# Fitting a minibinder to a phage head-tail connector protein

The target is a phage gp6-like head-tail connector protein from Alphaproteobacteria, or possibly one domain of it. Its binding site is a largely helical surface, with nonpolar side chains bordered by charged ones.

Target sequence: MRRTIVQPASLAGEPLGELKSWLGITRPADDTMLVALLEASHALCEAFTGRVPLAQLVEEELPFLGGAHDLAVEPVRALVSVEEIADDATRLPLAGEDYDFAIAAGGRARISFSSRGDGRTLAVRVEAGIAADWASLPPPLRQGIIRLAAHHFRERDRPAEARSAQAGVAAPASVTALWLPWRVRKLA

The starting design, a 64-residue minibinder, meets this site mainly with helix 2, supported by helix 1.

Starting sequence: MTEEEKILAKAVLKIANEALEERDKLVEEGMDEDEAIVKAFSEAMYKLMDYYKEVRKELKKKKQ

Predicted starting complex, target first:
């Protein structure tokens, strides 16, 4: 199952301002690097927790076959579209009567098909994320994203061998401790 | 967006995807998944920083 980010979360507004405040920076000279670090920190938060922190528009591909299929991305906030990808790569909306879409209380989404389907690729597009905006993101998630970005910004001039010699600095456990309560529980 | 911003936005996407591959490699080699995630993404953030320095250096040359 392949996932594509159709529209990523923006980290250039409030998140950038908060990071700059944390670092004591008022000038814009490093804004581009700071946003890039925030984007990478946000991606790590997703990888660690198994949940998208800020809402993004994502698309998952799955085969149009009968039965039920769980989306990998969570938490799903809304279904946007279900399209069949034809052999020539054109996209045709799947009729609403051909599928059932459900979002469980924890944000896990499932799509079920009433027919066997034709085995073509379906593109299921959803909005997914814990929070719709930065202000609504739980404070520990915000703090971890900010601290990780700030840590690497402060380390920007250190030589590579010094980074490797300080493995504890490369893996800031205090950040992952802040994120741990949001981590998706493993089943089985 | 400035040229710098475009270059770095593409780099973030590329480096994030590479970090997920490195995580999978580390797990296959026996590393705990939690440790592998943190290691791979921390290395990706350092790689991003090093790449940023090269981008700034190249853009500075063009302005001279």
């Amino acid at each position: 199952m392949r996932r594509t980010i159709v529209q990523p979360a923006s980290l250039a507004g409030e998140p950038l301002g908060e990071l700059k405040s944390w670092l004591g920076i008022t000038r814009p000279a490093d804004d581009t690097m700071l946003v890039a670090l925030l984007e990478a920190s946000h991606a790590l938060c997703e990888a660690f927790t198994g949940r998208v922190p800020l809402a993004q528009l994502v698309e998952e591909e799955l085969p149009f076959l009968g039965g039920a299929h769980d989306l990998a991305v969570e938490p799903v906030r809304a279904l946007v579209s279900v399209e069949e990808i034809a052999d020539d790569a054109t996209r045709l909306p799947l009729a609403g009567e051909d599928y059932d879409f459900a979002i469980a209380a924890g944000g896990r989404a499932r799509i079920s098909f009433s027919s066997r389907g034709d085995g073509r690729t379906l593109a299921v597009r959803v909005e997914a994320g814990i929070a719709a905006d930065w202000a609504s993101l739980p404070p520990p998630l915000r703090q971890g994203i900010i601290r990780l970005a700030a840590h690497h910004f402060r380390e920007r001039d250190r030589p590579a061998e010094a980074r490797s010699a300080q493995a504890g600095v490369a893996a800031p456990a205090s950040v992952t401790a802040l994120w741990l309560p949001w981590r998706v529980r493993k089943l089985a | 967006m400035t040229e710098e911003e475009k270059i770095l936005a593409k780099a973030v996407l590329k480096i994030a995807n590479e970090a997920l591959e490195e995580r999978d490699k580390l797990v296959e080699e026996g590393m705990d998944e939690d440790e592998a995630i943190v290691k791979a993404f921390s290395e990706a953030m350092y790689k991003l920083m090093d790449y940023y320095k090269e981008v700034r250096k190249e853009l500075k040359k063009k302005k001279q």

Every structure and effect on binding described here comes from computation, not experiment. Each variant carries substitutions in the binder and is compared with the template, the best design so far.

## The outer stretches of helix 2

Binder Tyr52 rests on target Met33, while Arg56 grazes target Ala29 and Asp30. Do p.Tyr52Pro and p.Arg56Met together leave predicted binding unchanged? No, it falls sharply, and no reliable bound arrangement emerges. Proline lacks the backbone NH that a helix uses for hydrogen bonding, making it a likely culprit, though the pair's effects cannot be separated.

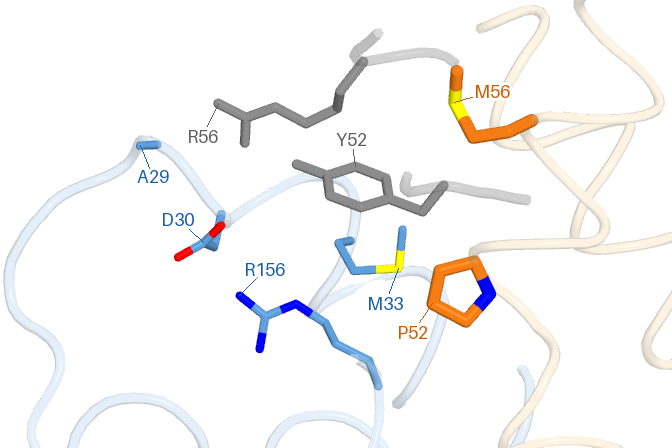
Substitutions p.Tyr52Pro and p.Arg56Met near target Ala29, Asp30 and Met33, with old side chains gray, new ones orange and target residues blue. Only one of the repeated predictions is pictured each time, with dashes for its possible hydrogen bonds; the text goes by what most predictions agree on, which may be fewer bonds.

Binder Met49 lies against target Met33, Leu37 and Arg156. Is the p.Met49Phe variant a predicted improvement on the template? No, it is a large step backward, with no dependable pose. A rigid ring may not fit where flexible methionine can bend between its neighbors.

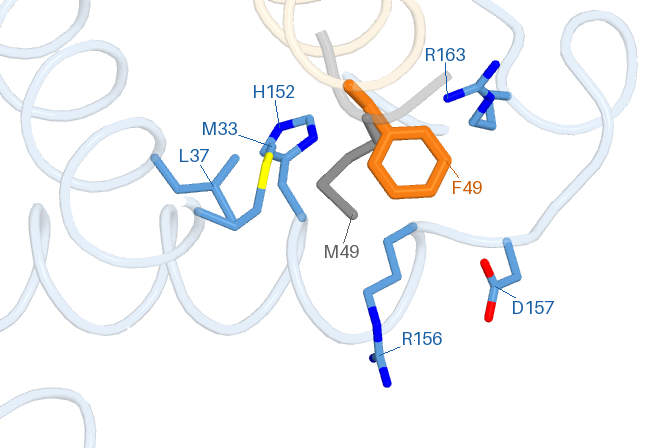
Substitution p.Met49Phe amid target Met33, Leu37 and Arg156.

Binder Glu33 forms a salt bridge with target Lys186. Does p.Glu33Asn make the binder bind better in the model? Yes, predicted binding goes up, and this variant becomes the template. Asn33 makes no lasting target contact, so the contacts leave the gain unexplained, but the salt bridge appears dispensable.

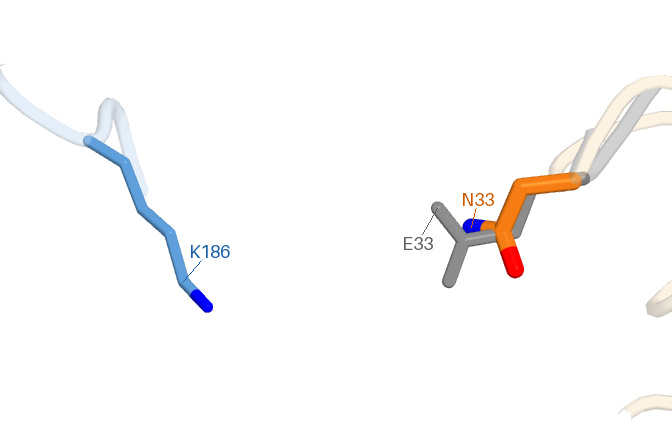
Substitution p.Glu33Asn beside target Lys186.

In this template, binder Tyr52 covers target Thr32 and Met33. Is p.Tyr52Leu expected to make the binder stickier? No, less sticky, so tyrosine stays. Leucine keeps Met33 but loses Thr32, suggesting that the broader ring spans this surface better.

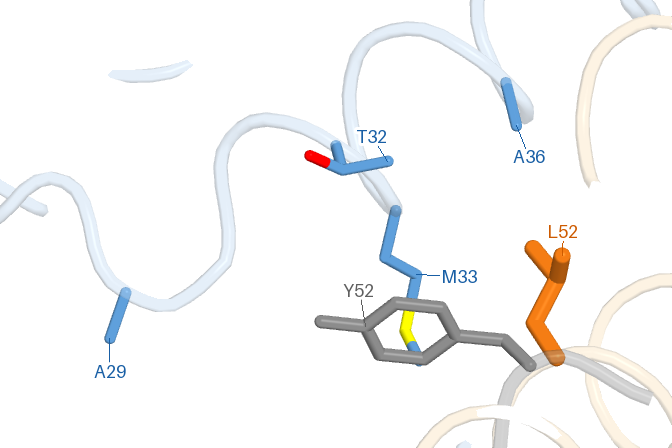
Substitution p.Tyr52Leu near target Thr32 and Met33.

## The middle of helix 2 and its flanks

Binder Val38 only brushes target Thr176, as Arg56 does target Ala29 and Asp30. What, is the predicted effect of p.Val38Glu with p.Arg56Ile? Negative, and strongly so: the complex has no trustworthy pose. Charge may be unwelcome at position 38, or Arg56 may matter more than its light touch suggests.

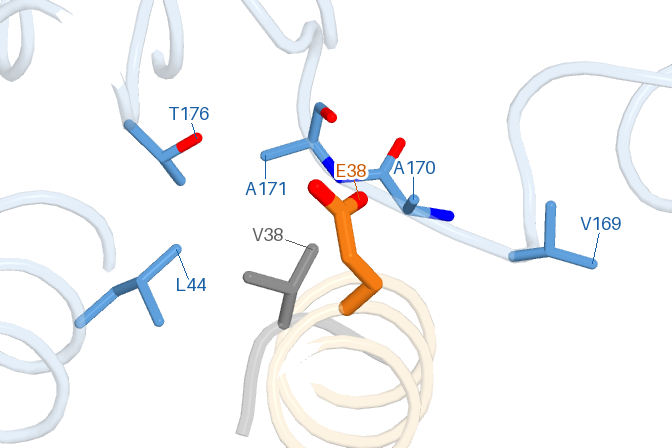
Substitution p.Val38Glu near target Leu44, Ala171 and Thr176, with the variant laid onto the template's pose.

Binder Ser42 hydrogen-bonds to target His152, and Tyr46 packs against target His152, Glu155, Arg163 and Ala167. Is a variant with p.Ser42Val and p.Tyr46Gln predicted to bind less well than the template? Yes, far less well. Val42 meets target Pro172 but cannot form the hydrogen bond, and Gln46 merely skims target Arg163. Binder Met45 and Met49 also slip off target Leu37, and Met45 off target Ser41, so the disturbance seems to spread along the helix.

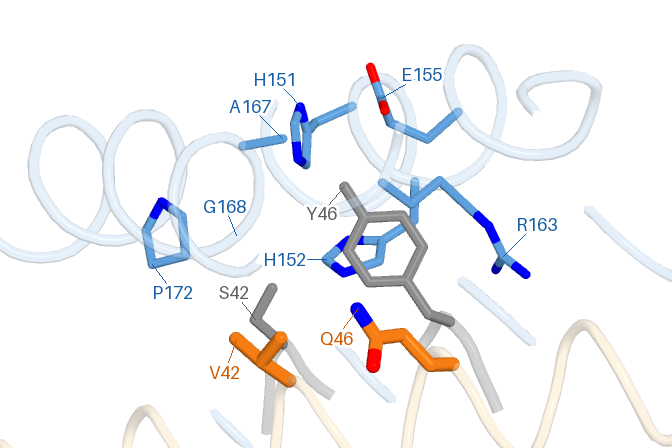
Substitutions p.Ser42Val and p.Tyr46Gln near target His152, Arg163 and Pro172.

On helix 1, binder Leu8 sits against target Thr32. Does p.Leu8Glu leave computed binding unchanged? No, it drops steeply, and the binder's placement becomes uncertain. Glutamate probably pays to shed water here without gaining a charged partner.

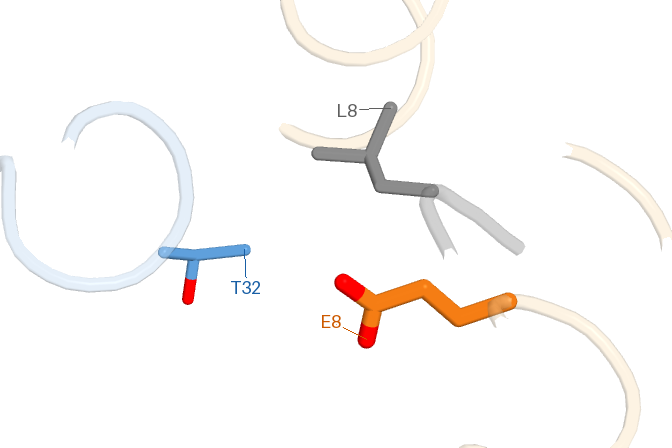
Substitution p.Leu8Glu next to target Thr32.

Binder Tyr46 still lies across target His152, Glu155, Arg163 and Ala167. Is the p.Tyr46Asp variant a predicted improvement? No, it is a major setback. Asp46 hydrogen-bonds to target His152, but the ring's packing disappears, as does the bond from binder Ser42 to that histidine. A short polar group seems a poor replacement for a broad surface.

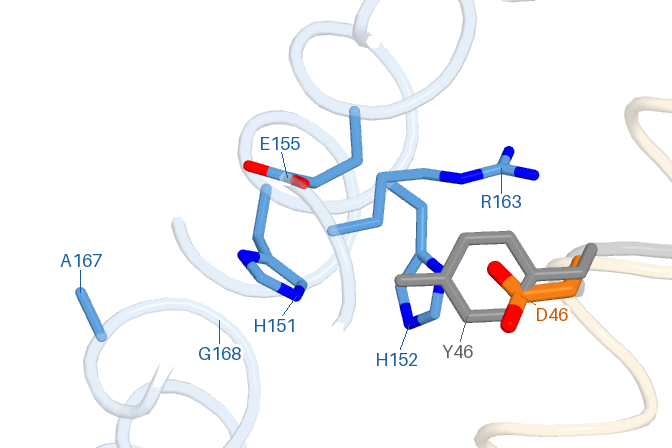
Substitution p.Tyr46Asp near target His152, Glu155 and Arg163.

Binder Ser42 and Tyr46 share target His152, through a hydrogen bond and packing respectively. Do p.Ser42His and p.Tyr46Phe raise predicted affinity? Yes, it rises, and both pass into the template. His42 keeps the hydrogen bond and adds packing on target Gly168 and Pro172. Phe46 retains target His152, Glu155 and Arg163, and binder Val12 gains target Ala40. Filling more space while keeping the bond and the ring may explain the gain, though neither substitution can be credited alone.

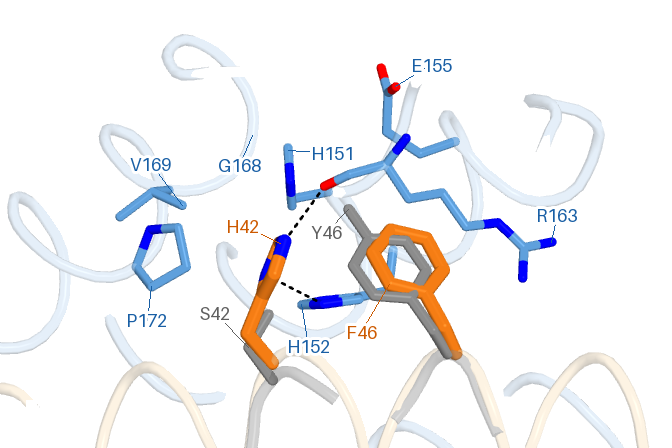
Substitutions p.Ser42His and p.Tyr46Phe near target His152, Arg163, Gly168 and Pro172.

## The contact face of both helices

Binder Val12 nestles against target Ala36, Glu39 and Ala40. Does p.Val12Ala make the modelled binder stickier? No, much less sticky. Alanine loses target Ala36. Although binder Met45 gains target Leu44, binder Asp34, Ile37 and Phe41 lose target Phe48, Ala47 and Ala43 respectively. Valine's bulk may help seat both helices.

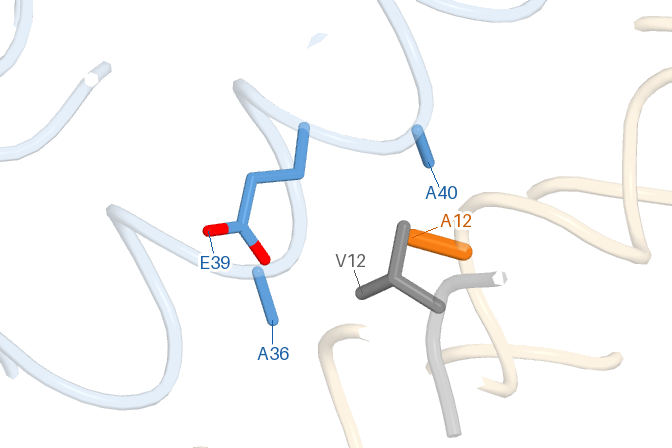
Substitution p.Val12Ala facing target Ala36, Glu39 and Ala40.

Binder Phe46 leans on target His152, Glu155 and Arg163. What is the expected effect of p.Phe46Pro on binding? Strongly negative, with no credible pose. Proline removes the aromatic surface and probably distorts the middle of the helix.

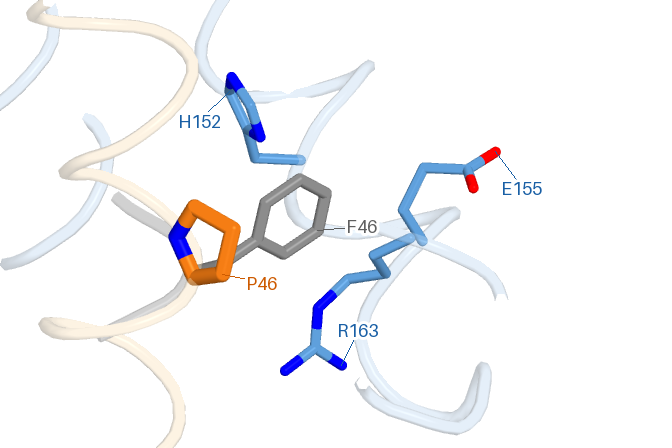
Substitution p.Phe46Pro beside target His152, Glu155 and Arg163.

With the same Phe46 contacts as the starting point, is the p.Phe46Asp variant predicted to bind less well? Yes, far less well, and the model settles on no convincing complex. Target Arg163 might look like a partner for aspartate, but target Glu155 could repel it, and the ring's packing is again likely to be missed.

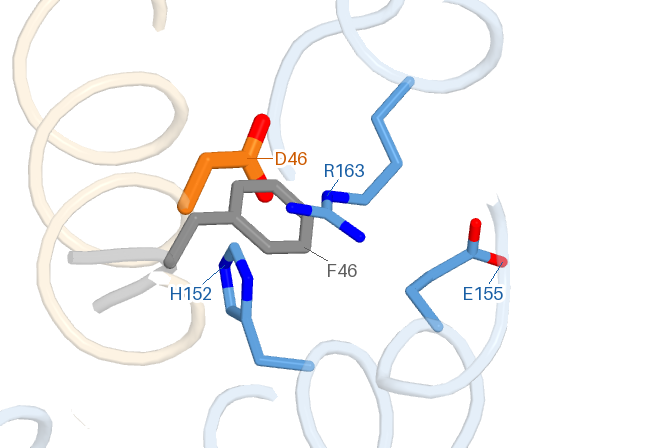
Substitution p.Phe46Asp beside target His152, Glu155 and Arg163.

Binder Glu4 touches target Thr32, while Met45 tucks among target Leu37, Ala40, Ser41, Leu148 and His152. Do p.Glu4Phe and p.Met45Gln leave predicted binding unchanged? No, it falls a long way, leaving the pose unresolved. Burying a polar amide in that largely nonpolar pocket is a plausible cause, although Phe4 may contribute.

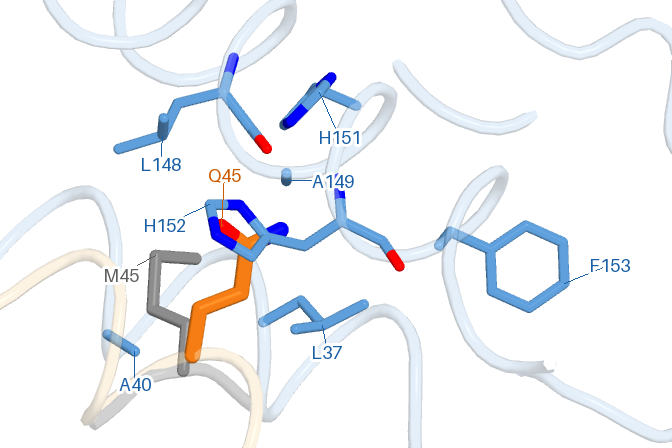
Substitution p.Met45Gln near target Leu37, Ala40, Leu148 and His152, with the variant laid onto the template's pose.

Binder Leu48 contacts target Ala36 and Leu37, and Met49 now meets target Met33, His152 and Arg156. Is the variant with p.Leu48Lys and p.Met49Gln a predicted improvement? No, it is much worse and finds no reliable pose. Both substitutions put water-loving groups where nonpolar side chains packed, so either could be responsible.

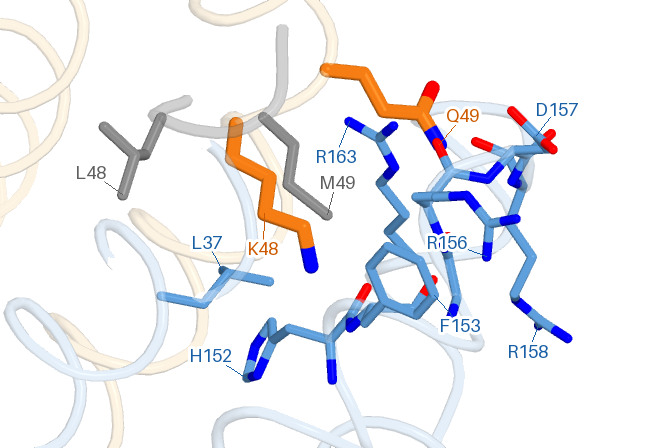
Substitutions p.Leu48Lys and p.Met49Gln near target Leu37, His152 and Arg156, with the variant laid onto the template's pose.

## The patch around target Phe48

Binder Ile37 packs against target Ala47 and Phe48. Is p.Ile37Leu expected to strengthen binding? Yes, predicted binding goes up, and the template takes on leucine. It keeps both neighbors and reaches target Leu44, perhaps because it branches farther from the backbone. Elsewhere, binder Lys53 gains target Met33, while binder Val12, Phe41 and Met45 lose target Ala40, Ala47 and Ser41 respectively.

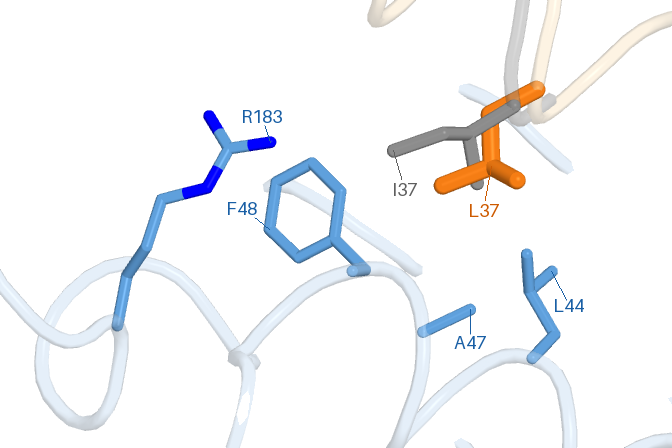
Substitution p.Ile37Leu against target Leu44, Ala47 and Phe48.

Binder Leu37 now touches target Leu44, Ala47 and Phe48. Does p.Leu37Phe make the binder stickier in the prediction? No, far less sticky, with no dependable placement on the target. The ring is probably too large or rigid for this space.

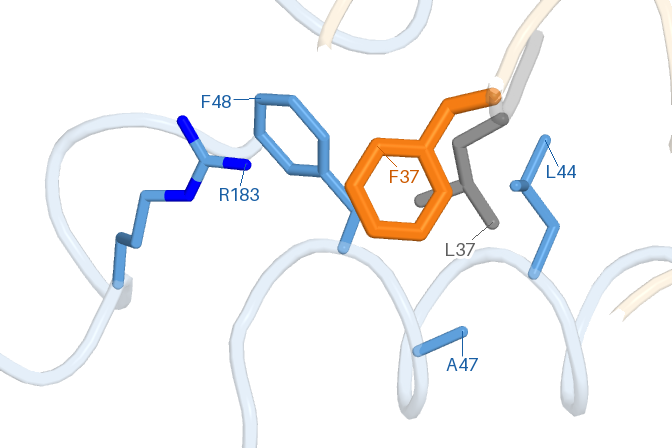
Substitution p.Leu37Phe near target Leu44, Ala47 and Phe48, with the variant laid onto the template's pose.

## What this target wants

The best design carries p.Glu33Asn, p.Ile37Leu, p.Ser42His and p.Tyr46Phe. It is predicted to bind far better than the start, with a confidently modelled interface.

Final sequence: MTEEEKILAKAVLKIANEALEERDKLVEEGMDNDEALVKAFHEAMFKLMDYYKEVRKELKKKKQ

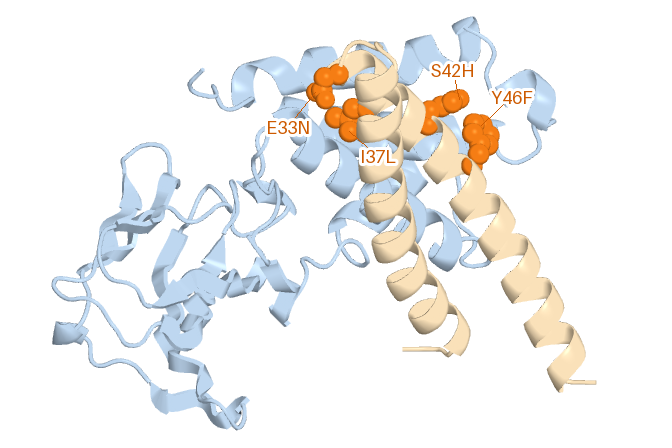
The final complex, with the target pale blue, the binder pale orange and side chains that differ from the start as orange spheres.

The predictions favor a well-fitted nonpolar face. On the binder, that means leucine at 37 against target Leu44, Ala47 and Phe48, flexible methionine at 49, and Leu8 and Val12 on helix 1. Binder Phe41, Met45 and Leu48 complete the face, though none is tested alone.

They also favor aromatic rings at binder positions 46 and 52. Phe46 pairs well with His42, which in the final model hydrogen-bonds to target His152 and the backbone of target Arg163. Binder Asp34, Asp50 and Lys53 make untested salt bridges to target Arg183, Arg163 and Asp157 respectively, while position 33 needs none.

The models argue against proline within helix 2, charges or polar amides replacing nonpolar packing, smaller side chains at binder positions 12 and 52, and phenylalanine at 37 or 49.